A three-helix minibinder on a bacterial YbjN domain-containing protein

The surface the binder covers is an exposed face of β-strands with the loops beside it. Its middle is greasy, lined with isoleucine, phenylalanine, leucine and the rings of a tryptophan and a tyrosine. Charge surrounds that middle: glutamates and lysines on the strands and loops, and a histidine on a nearby helix. The target is a YbjN domain-containing protein from bacteria, and the binder is a 91-residue minibinder that meets it with its second and third helices. All structures here, and all statements about stronger or weaker binding, come from computer prediction; nothing has been measured at the bench.

Target sequence: MADELITPENLSVDLLKAIFDAAYMNFSVEEGKELKVKDSCTVWVSPDLERKNRIRLYAIFAFKESSSQSDRLECVNRINNEYIMIRASVTDKGLLFFEYDLMLDGGLTKKALVSAIKRFASIPHGAVEEHGASIVE

Starting binder sequence: DKVDRLAVKLLKEKLKRLSDRYKNKIEEAKSSGDPEGNKEVEKTLAREFIKELKSEVKDFLEKNDGLSEEQKKDIESSVDEDKMDILRLLL

Co-folded model of the target and the binder:
């Protein structure tokens, strides 16, 4: 028995909804474009509906207004050095952004997507506590 | 303990209403005036929201010191979600 694959050809919000329903995930569909999954951390799941080549997972935090850009950049650098799965960044709007891209080339199993979401959800709060406790809201 | 569950539920509903109010303010800022000035207003509104959110949770936890760890985690999860909903609008 082969796991059903998520591909550029079948990617849709409805497909993701069906996957999350079947996996008993706590989620909602937002604006018909993204899914918000409530787990250890709130995780946004954003399929690229134009190119259909990837699914992005992301989480967002705010830095304290008093924090310096240098401290912010050091925080994300330390997070990136610790975790192999995710990318942390300071956005052009000054936000702390965690993301992970799942590429659909060659197919992605439904199980791999669900596992990636759960693993991703387990990271941001600990990363913030360890590397950003004094500068993240 | 039934009182604690109701209190937590009411807090979450109050925080949701606060979040909705600020979402509306941010959306109004996006649709009016100068786009560059709007971005500063949006950031200010997000900061104000986070400040009020923290104050509401702090006041609640001071008045309700008998909550279970599960209830505290539930509140933290709801707060996390409400913050991200607002911060997502700044993207």
């Amino acid at each position: 028995m082969a796991d059903e694959l998520i591909t550029p050809e079948n990617l849709s919000v409805d497909l993701l909804k069906a996957i999350f329903d079947a996996a008993y995930m706590n989620f909602s569909v937002e604006e018909g474009k993204e899914l918000k999954v409530k787990d250890s951390c709130t995780v946004w799941v954003s399929p690229d509906l134009e190119r259909k080549n990837r699914i992005r997972l992301y989480a967002i935090f705010a830095f304290k207004e008093s924090s310096s850009q240098s401290d912010r950049l050091e925080c994300v650098n330390r997070i990136n050095n610790e975790y192999i799965m995710i990318r942390a960044s300071v956005t052009d709007k000054g936000l702390l952004f965690f993301e992970y891209d799942l590429m659909l080339d060659g197919g992605l199993t439904k199980k791999a997507l669900v596992s990636a979401i759960k693993r991703f959800a387990s990271i941001p709060h600990g990363a913030v506590e360890e590397h950003g406790a004094s500068i993240v809201e | 303990d039934k009182v604690d569950r109701l209190a937590v539920k009411l807090l979450k509903e109050k925080l949701k209403r606060l979040s909705d109010r600020y979402k509306n303010k941010i959306e109004e800022a996006k649709s009016s005036g100068d786009p560059e000035g709007n971005k500063e207003v949006e950031k200010t509104l997000a900061r104000e929201f986070i400040k009020e959110l923290k104050s509401e949770v702090k006041d609640f936890l001071e008045k309700n010191d008998g909550l279970s760890e599960e209830q505290k985690k539930d509140i933290e999860s709801s707060v996390d979600e409400d913050k991200m909903d607002i911060l997502r609008l700044l993207l």

In the starting design, binder Leu87 packs on the target's Ile60, Phe61 and Ala62, with Met84, Leu90 and Leu91 on the greasy surface around it. Binder Arg88 forms salt bridges with target Glu31 and Glu34, lies against Trp44 and hydrogen-bonds to Tyr58. Asp85 and Glu81 pair with target lysines Lys36 and Lys38, while the side chain of Asp80 hydrogen-bonds to His125 and to the backbone of Thr42. On helix 2, Lys39 and Arg47 rest on target Lys93 and Glu65, and Ile50 and Lys54 meet Glu137. This design is the first current lead, and each step is compared with the lead of the moment.

The first step is Met84→Ile, on helix 3, and it is expected to be a much weaker binder. Met84 touches the target's Thr42, Ala59 and Phe61; Ile84 keeps Thr42, reaches Trp44 and loses the other two. Nearby, Asp80 gives up its hydrogen bond to the Thr42 backbone, which may contribute, though these contacts hardly account for so large a drop. The lead stays as it was.

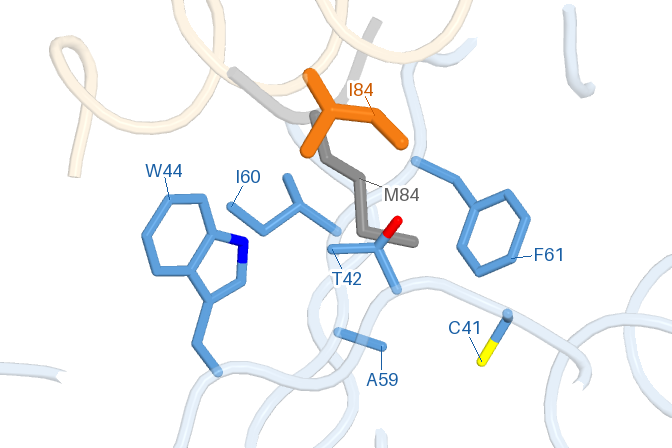
Met84→Ile, with the old side chain in gray, the new one in orange and target residues including Thr42, Trp44, Ala59 and Phe61 in blue. These views use one predicted model apiece and draw its polar contacts as dashes; the text follows the consensus of the predictions, so the two can differ.

Next comes Lys83→Phe, also on helix 3. Predicted affinity falls steeply. Lys83 sits only at the fringe of target Glu137, whereas Phe83 packs on both Glu137 and Ala62. More contact does not help here; losing a positive charge near a glutamate may be part of the cost. The edit is dropped.

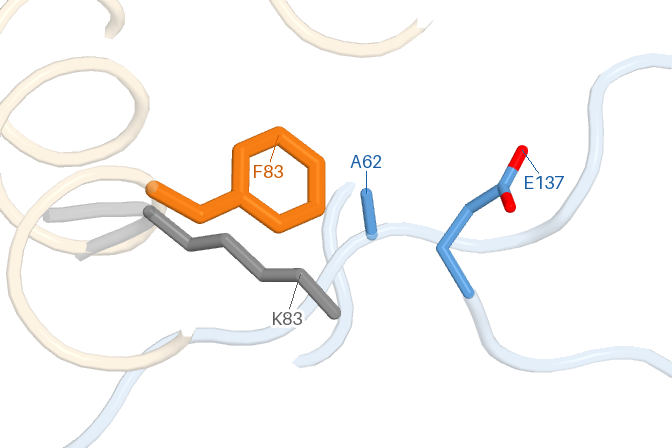
Lys83→Phe beside target residues Ala62 and Glu137.

Leu87→Arg changes the residue at the centre of the greasy patch, and the result is predicted to bind far more weakly. The model no longer places the binder with confidence, so there are no new contacts to read. A likely reason is that a charged side chain is poorly suited to the spot where Leu87 meets Ile60, Phe61 and Ala62. Leu87 is kept.

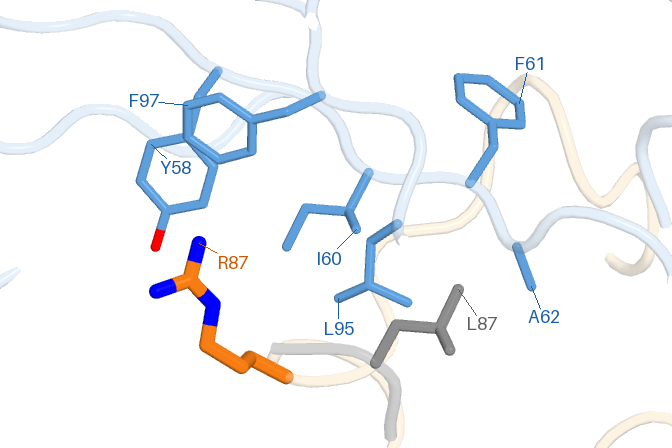
Leu87→Arg, laid onto the earlier design's pose, near target residues Ile60, Phe61 and Ala62.

The following step combines Arg47→Phe + Asp80→Ser + Arg88→Trp, and is expected to be a much weaker binder, again without a trustworthy placement. The edits remove a residue resting on target Glu65, the hydrogen bonds to Thr42 and His125, and the salt bridges to Glu31 and Glu34. Tryptophan cannot replace arginine's charge, a plausible factor, but the three edits cannot be separated. None is carried forward.

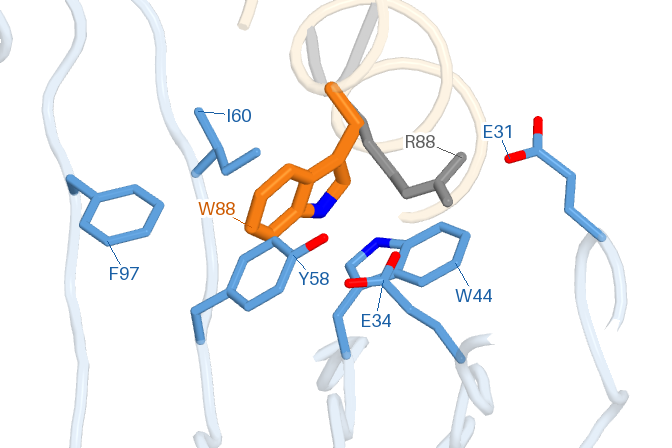
Arg88→Trp, laid onto the earlier design's pose, near target residues Glu31, Glu34, Trp44 and Tyr58.

With Lys39→His + Arg88→Asn + Leu90→Val, predicted affinity drops sharply once more, and the complex is not confidently placed. Before the change, Lys39 lies on target Lys93, Arg88 pairs with the two glutamates and Leu90 packs on Leu95. Asparagine, like tryptophan, is uncharged, so the lost salt bridges may again matter, though the blame could be shared. The current lead stands.

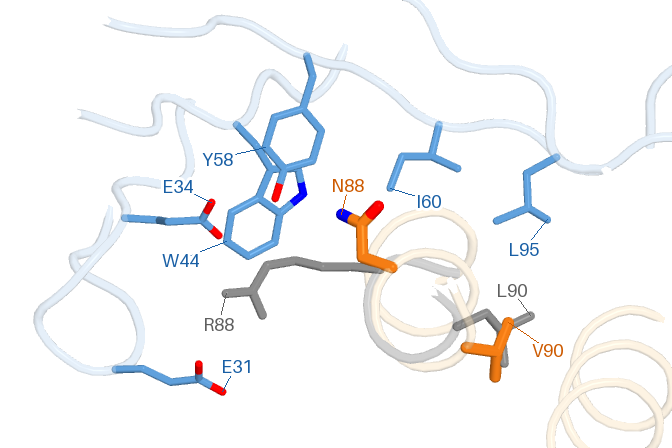
Arg88→Asn and Leu90→Val, laid onto the earlier design's pose, near target residues Glu31, Glu34, Trp44 and Leu95.

Lys54→Glu + Asp80→Ser + Leu90→Phe leaves predicted affinity about where it was. That is surprising from the contacts: Glu54 now faces target Glu137 with the same charge, Ser80 loses both hydrogen bonds and only grazes Phe61 and His125, and Phe90 has just a light touch on Lys93 and Leu95. Glu81 does gain packing on Thr42, but the contacts don't explain why the losses cost so little. The set is not adopted.

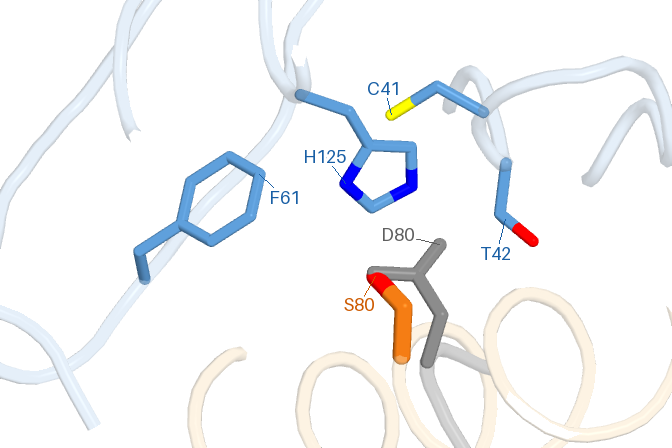
Asp80→Ser near target residues Thr42, Phe61 and His125.

At the same helix 2 position, Lys54→Arg alone is expected to be a weaker binder. Arg54 keeps the salt bridge with target Glu137 that Lys54 makes, and no other contact changes. The contacts therefore give no reason for the decline, and lysine stays.

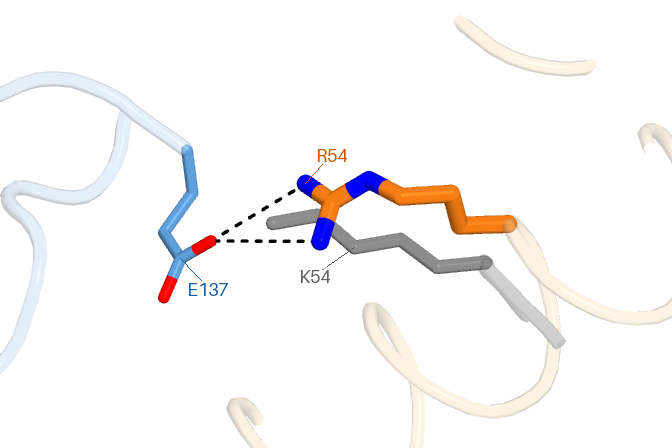
Lys54→Arg beside target residue Glu137.

Leu87→Phe keeps the central position hydrophobic but makes it bulkier, and the design is predicted to bind less well. Phe87 still packs on Ile60, Phe61 and Ala62. Around it, however, Asp80 loses its hydrogen bond to the Thr42 backbone, Glu81 no longer packs on Lys36, and Met84 moves off Phe61 towards Trp44 and Ile60. The larger ring may be disturbing its neighbours. Leucine remains in the lead.

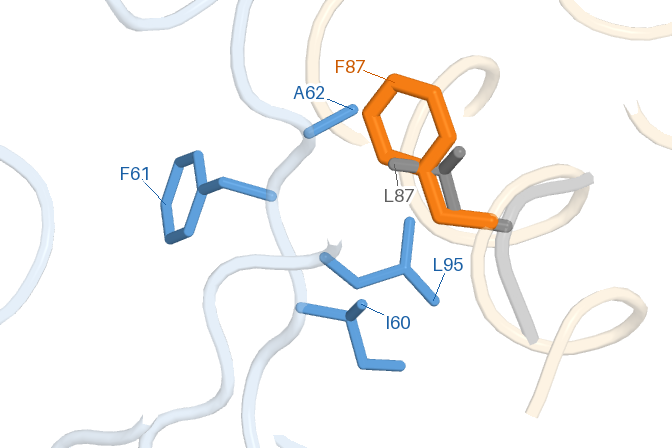
Leu87→Phe near target residues Ile60, Phe61, Ala62 and Leu95.

Lys83→Asn returns to the fringe position near target Glu137, and predicted affinity collapses, with no reliable placement of the complex. Asparagine, like phenylalanine before it, lacks lysine's positive charge, which may be what the two share. Still, so slight a contact does not fully explain the size of the effect. Lys83 is retained.

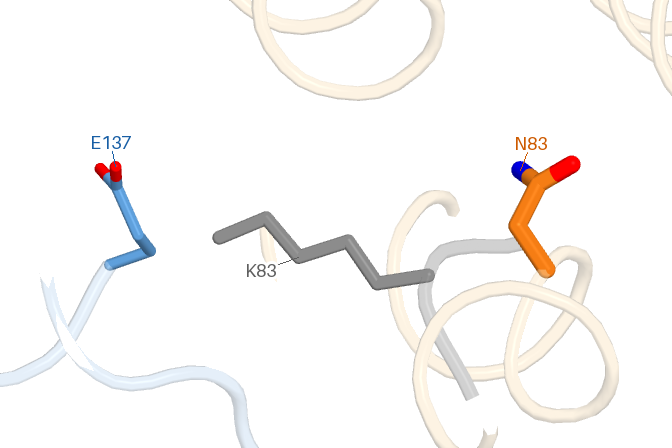
Lys83→Asn, laid onto the earlier design's pose, beside target residue Glu137.

Asp80→Glu lengthens an acidic side chain on helix 3, and it is expected to be a stronger binder. Glu80 keeps the hydrogen bonds to His125 and the Thr42 backbone and adds packing on the target's Cys41. Elsewhere, binder Glu42 gains a salt bridge with target Lys93, and Met84 shifts from Phe61 to Trp44 and Ile60. The extra length, with the charge preserved, probably helps. Glu80 is carried forward in the new current lead.

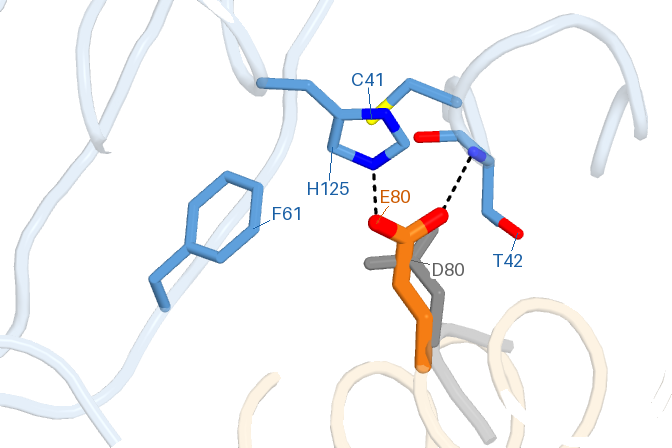
Asp80→Glu near target residues Cys41, Thr42, Phe61 and His125.

On that lead, Lys43→Met + Arg47→His + Met84→Ser gives another predicted gain in affinity. Met43 still packs on target Lys93 and now reaches Leu95; His47 keeps its place on Glu65; Ser84 gives up Ala59 and Ile60 but hydrogen-bonds to Trp44. Glu80 exchanges its hydrogen bond to His125 for one to Thr42, and Arg88 loses its bond to Tyr58. Methionine's apolar contact with Leu95 is a plausible benefit, but the edits are untested singly. All three join the lead.

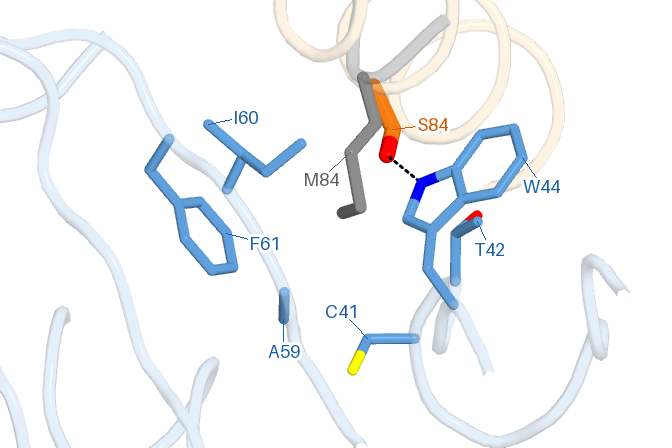
Met84→Ser near target residues Thr42, Trp44, Ala59 and Ile60.

Asp59→Ala, at a helix 2 position away from the interface, makes no real difference to predicted affinity. Neither side chain has a steady contact with the target, which fits the flat result. The edit is not kept.

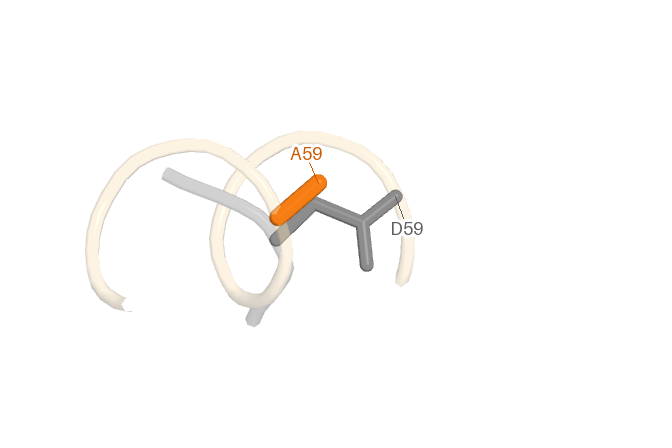
Asp59→Ala, with no target residue close enough to be drawn.

Asp20→Glu + Ser31→Ala + Asp65→Pro is likewise predicted to bind about as well as the lead. None of the three positions steadily touches the target. There is a small rearrangement elsewhere, as the salt bridge to target Lys38 passes from Glu81 to Glu80 and the Ser77 backbone hydrogen-bonds to Lys38, but it brings no predicted advantage. The lead is unchanged.

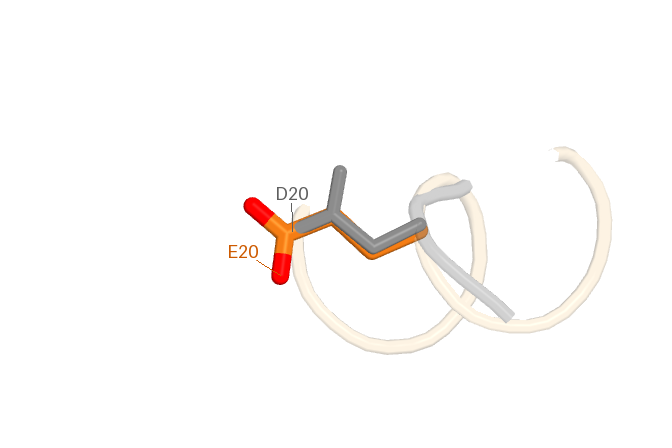
Asp20→Glu, with no target residue close enough to be drawn.

The next combination is His47→Gln + Glu80→Leu + Leu90→Phe, and it is expected to be a far weaker binder. Gln47 still packs on target Glu65. Leu80, though, only brushes Ser40, Thr42 and Phe61, and Phe90 packs on Lys93 but loses Leu95 and the backbone hydrogen bond to Lys93. Leucine cannot replace glutamate's hydrogen bonds in this polar corner, a likely contributor, though the step does not isolate it. All three edits are discarded.

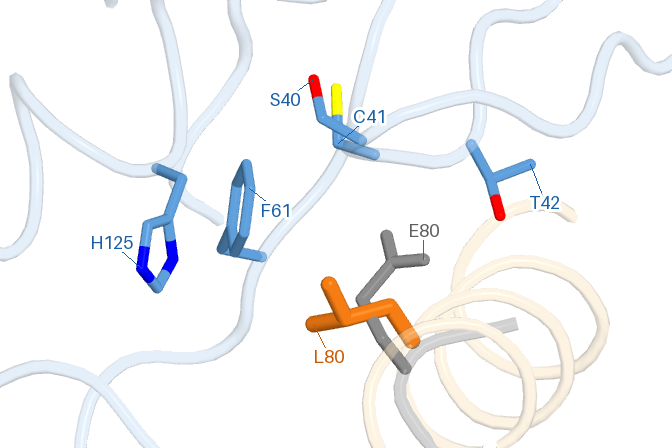
Glu80→Leu near target residues Ser40, Thr42, Phe61 and His125.

Glu28→Ala, on helix 1, leaves predicted affinity essentially level. The position has no steady target contact before or after, so little effect would be expected. Glu28 stays.

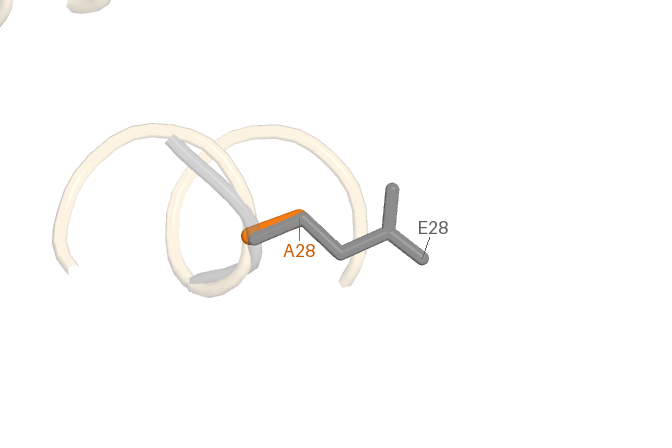
Glu28→Ala, with no target residue close enough to be drawn.

Ile50→Trp + Glu81→Ser + Arg88→Met sends predicted affinity down heavily, and the model cannot settle on a placement. In the lead, Ile50 packs on target Glu137, Glu81 pairs with Lys36 and Lys38, and Arg88 pairs with Glu31 and Glu34. Two of the edits remove charges that face opposite charges, which may well be costly, but the share of each is unknown. The lead survives intact.

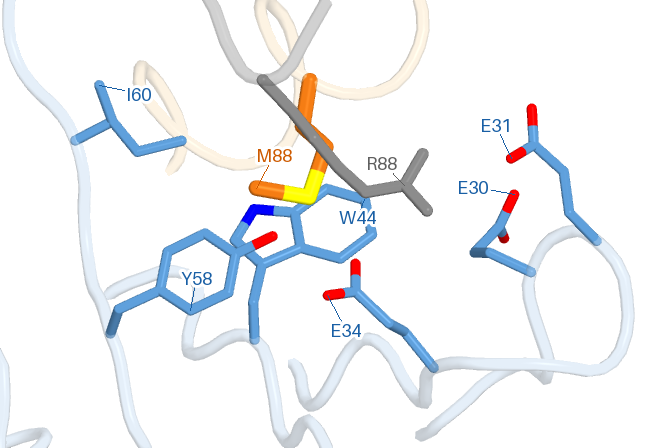
Arg88→Met, laid onto the earlier design's pose, near target residues Glu31, Glu34, Trp44 and Tyr58.

His47→Asn + Glu81→Asp + Ser84→Arg is predicted to bind more weakly, by a plain but not drastic margin. Asn47 gains a hydrogen bond to target Glu65, Asp81 keeps both lysine salt bridges, and Arg84 packs on Thr42, Trp44 and Phe61 while bonding to the Ile60 backbone. Against this, Glu80 loses Cys41 and the Thr42 backbone, and Met43 leaves Lys93. The bulk of arginine may be upsetting these neighbours, though the edits came together. None is adopted.

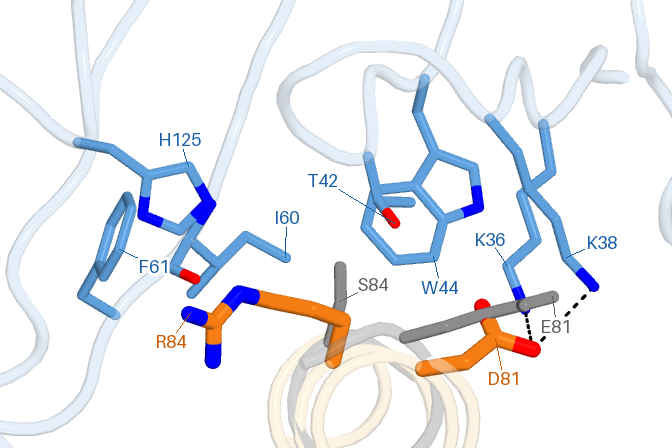
Ser84→Arg and Glu81→Asp near target residues Lys36, Lys38, Trp44 and Phe61.

Leu91→Arg, near the binder's C-terminal end, brings no clear change in predicted affinity. Leu91 packs on target Tyr58, Ile60 and Phe97; Arg91 keeps Tyr58, adding a hydrogen bond to it and a salt bridge with Glu34, but leaves the other two. Leu90 also loses its packing on Leu95. The new polar contacts may roughly offset the lost hydrophobic ones. Leucine is kept.

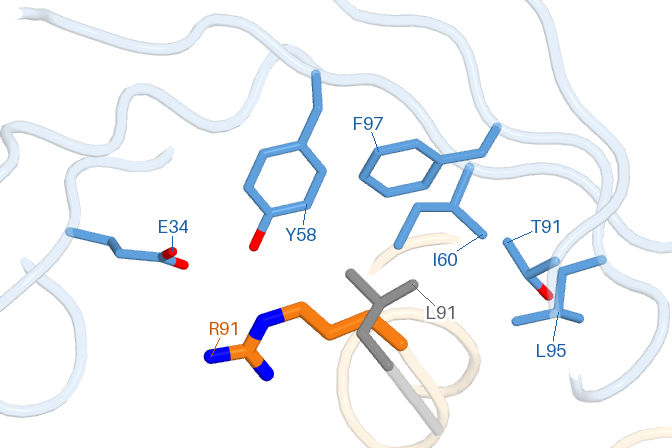
Leu91→Arg near target residues Glu34, Tyr58, Ile60 and Phe97.

The best design is therefore the start plus Asp80→Glu, Lys43→Met, Arg47→His and Met84→Ser, and it is expected to be a stronger binder than the start.

Final binder sequence: DKVDRLAVKLLKEKLKRLSDRYKNKIEEAKSSGDPEGNKEVEMTLAHEFIKELKSEVKDFLEKNDGLSEEQKKDIESSVEEDKSDILRLLL

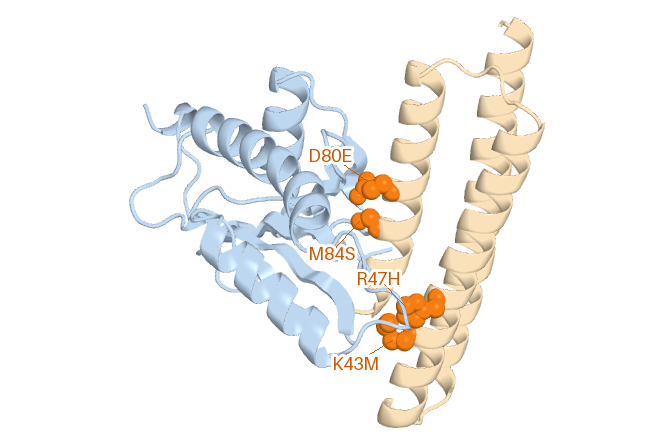
The whole final complex, with the target in pale blue, the binder in pale orange and the side chains that differ from the start as orange spheres.

What this target wants, as far as the predictions go, is a hydrophobic centre held within matched charges. Position 87 carries the centre and favors leucine: arginine and the bulkier phenylalanine, each tried alone, are both predicted to weaken binding. Position 80, facing Thr42 and His125, favors a long acidic side chain, with glutamate better than aspartate on its own. Serine and leucine there appear only in combinations, with mixed results for serine.

Position 88 most likely needs arginine opposite Glu31 and Glu34. Each of three uncharged replacements coincides with a large predicted loss, though always alongside other edits. An acidic residue at 81, facing Lys36 and Lys38, looks sensible on the same grounds but is never tested alone. Lysine is favored at 83, where two single edits fail badly, and at 54 over arginine, even though the contacts explain neither preference well.

Position 84 is sensitive: isoleucine alone is strongly disfavored, while serine belongs to a successful trio whose credit also covers methionine at 43 and histidine at 47. Position 91 accepts either leucine or arginine. Edits at positions that never touch the target, such as 28 and 59, change little. The predictions advise against putting charge or extra bulk at the centre, stripping charge from the rim, or assuming that more contacts mean tighter binding.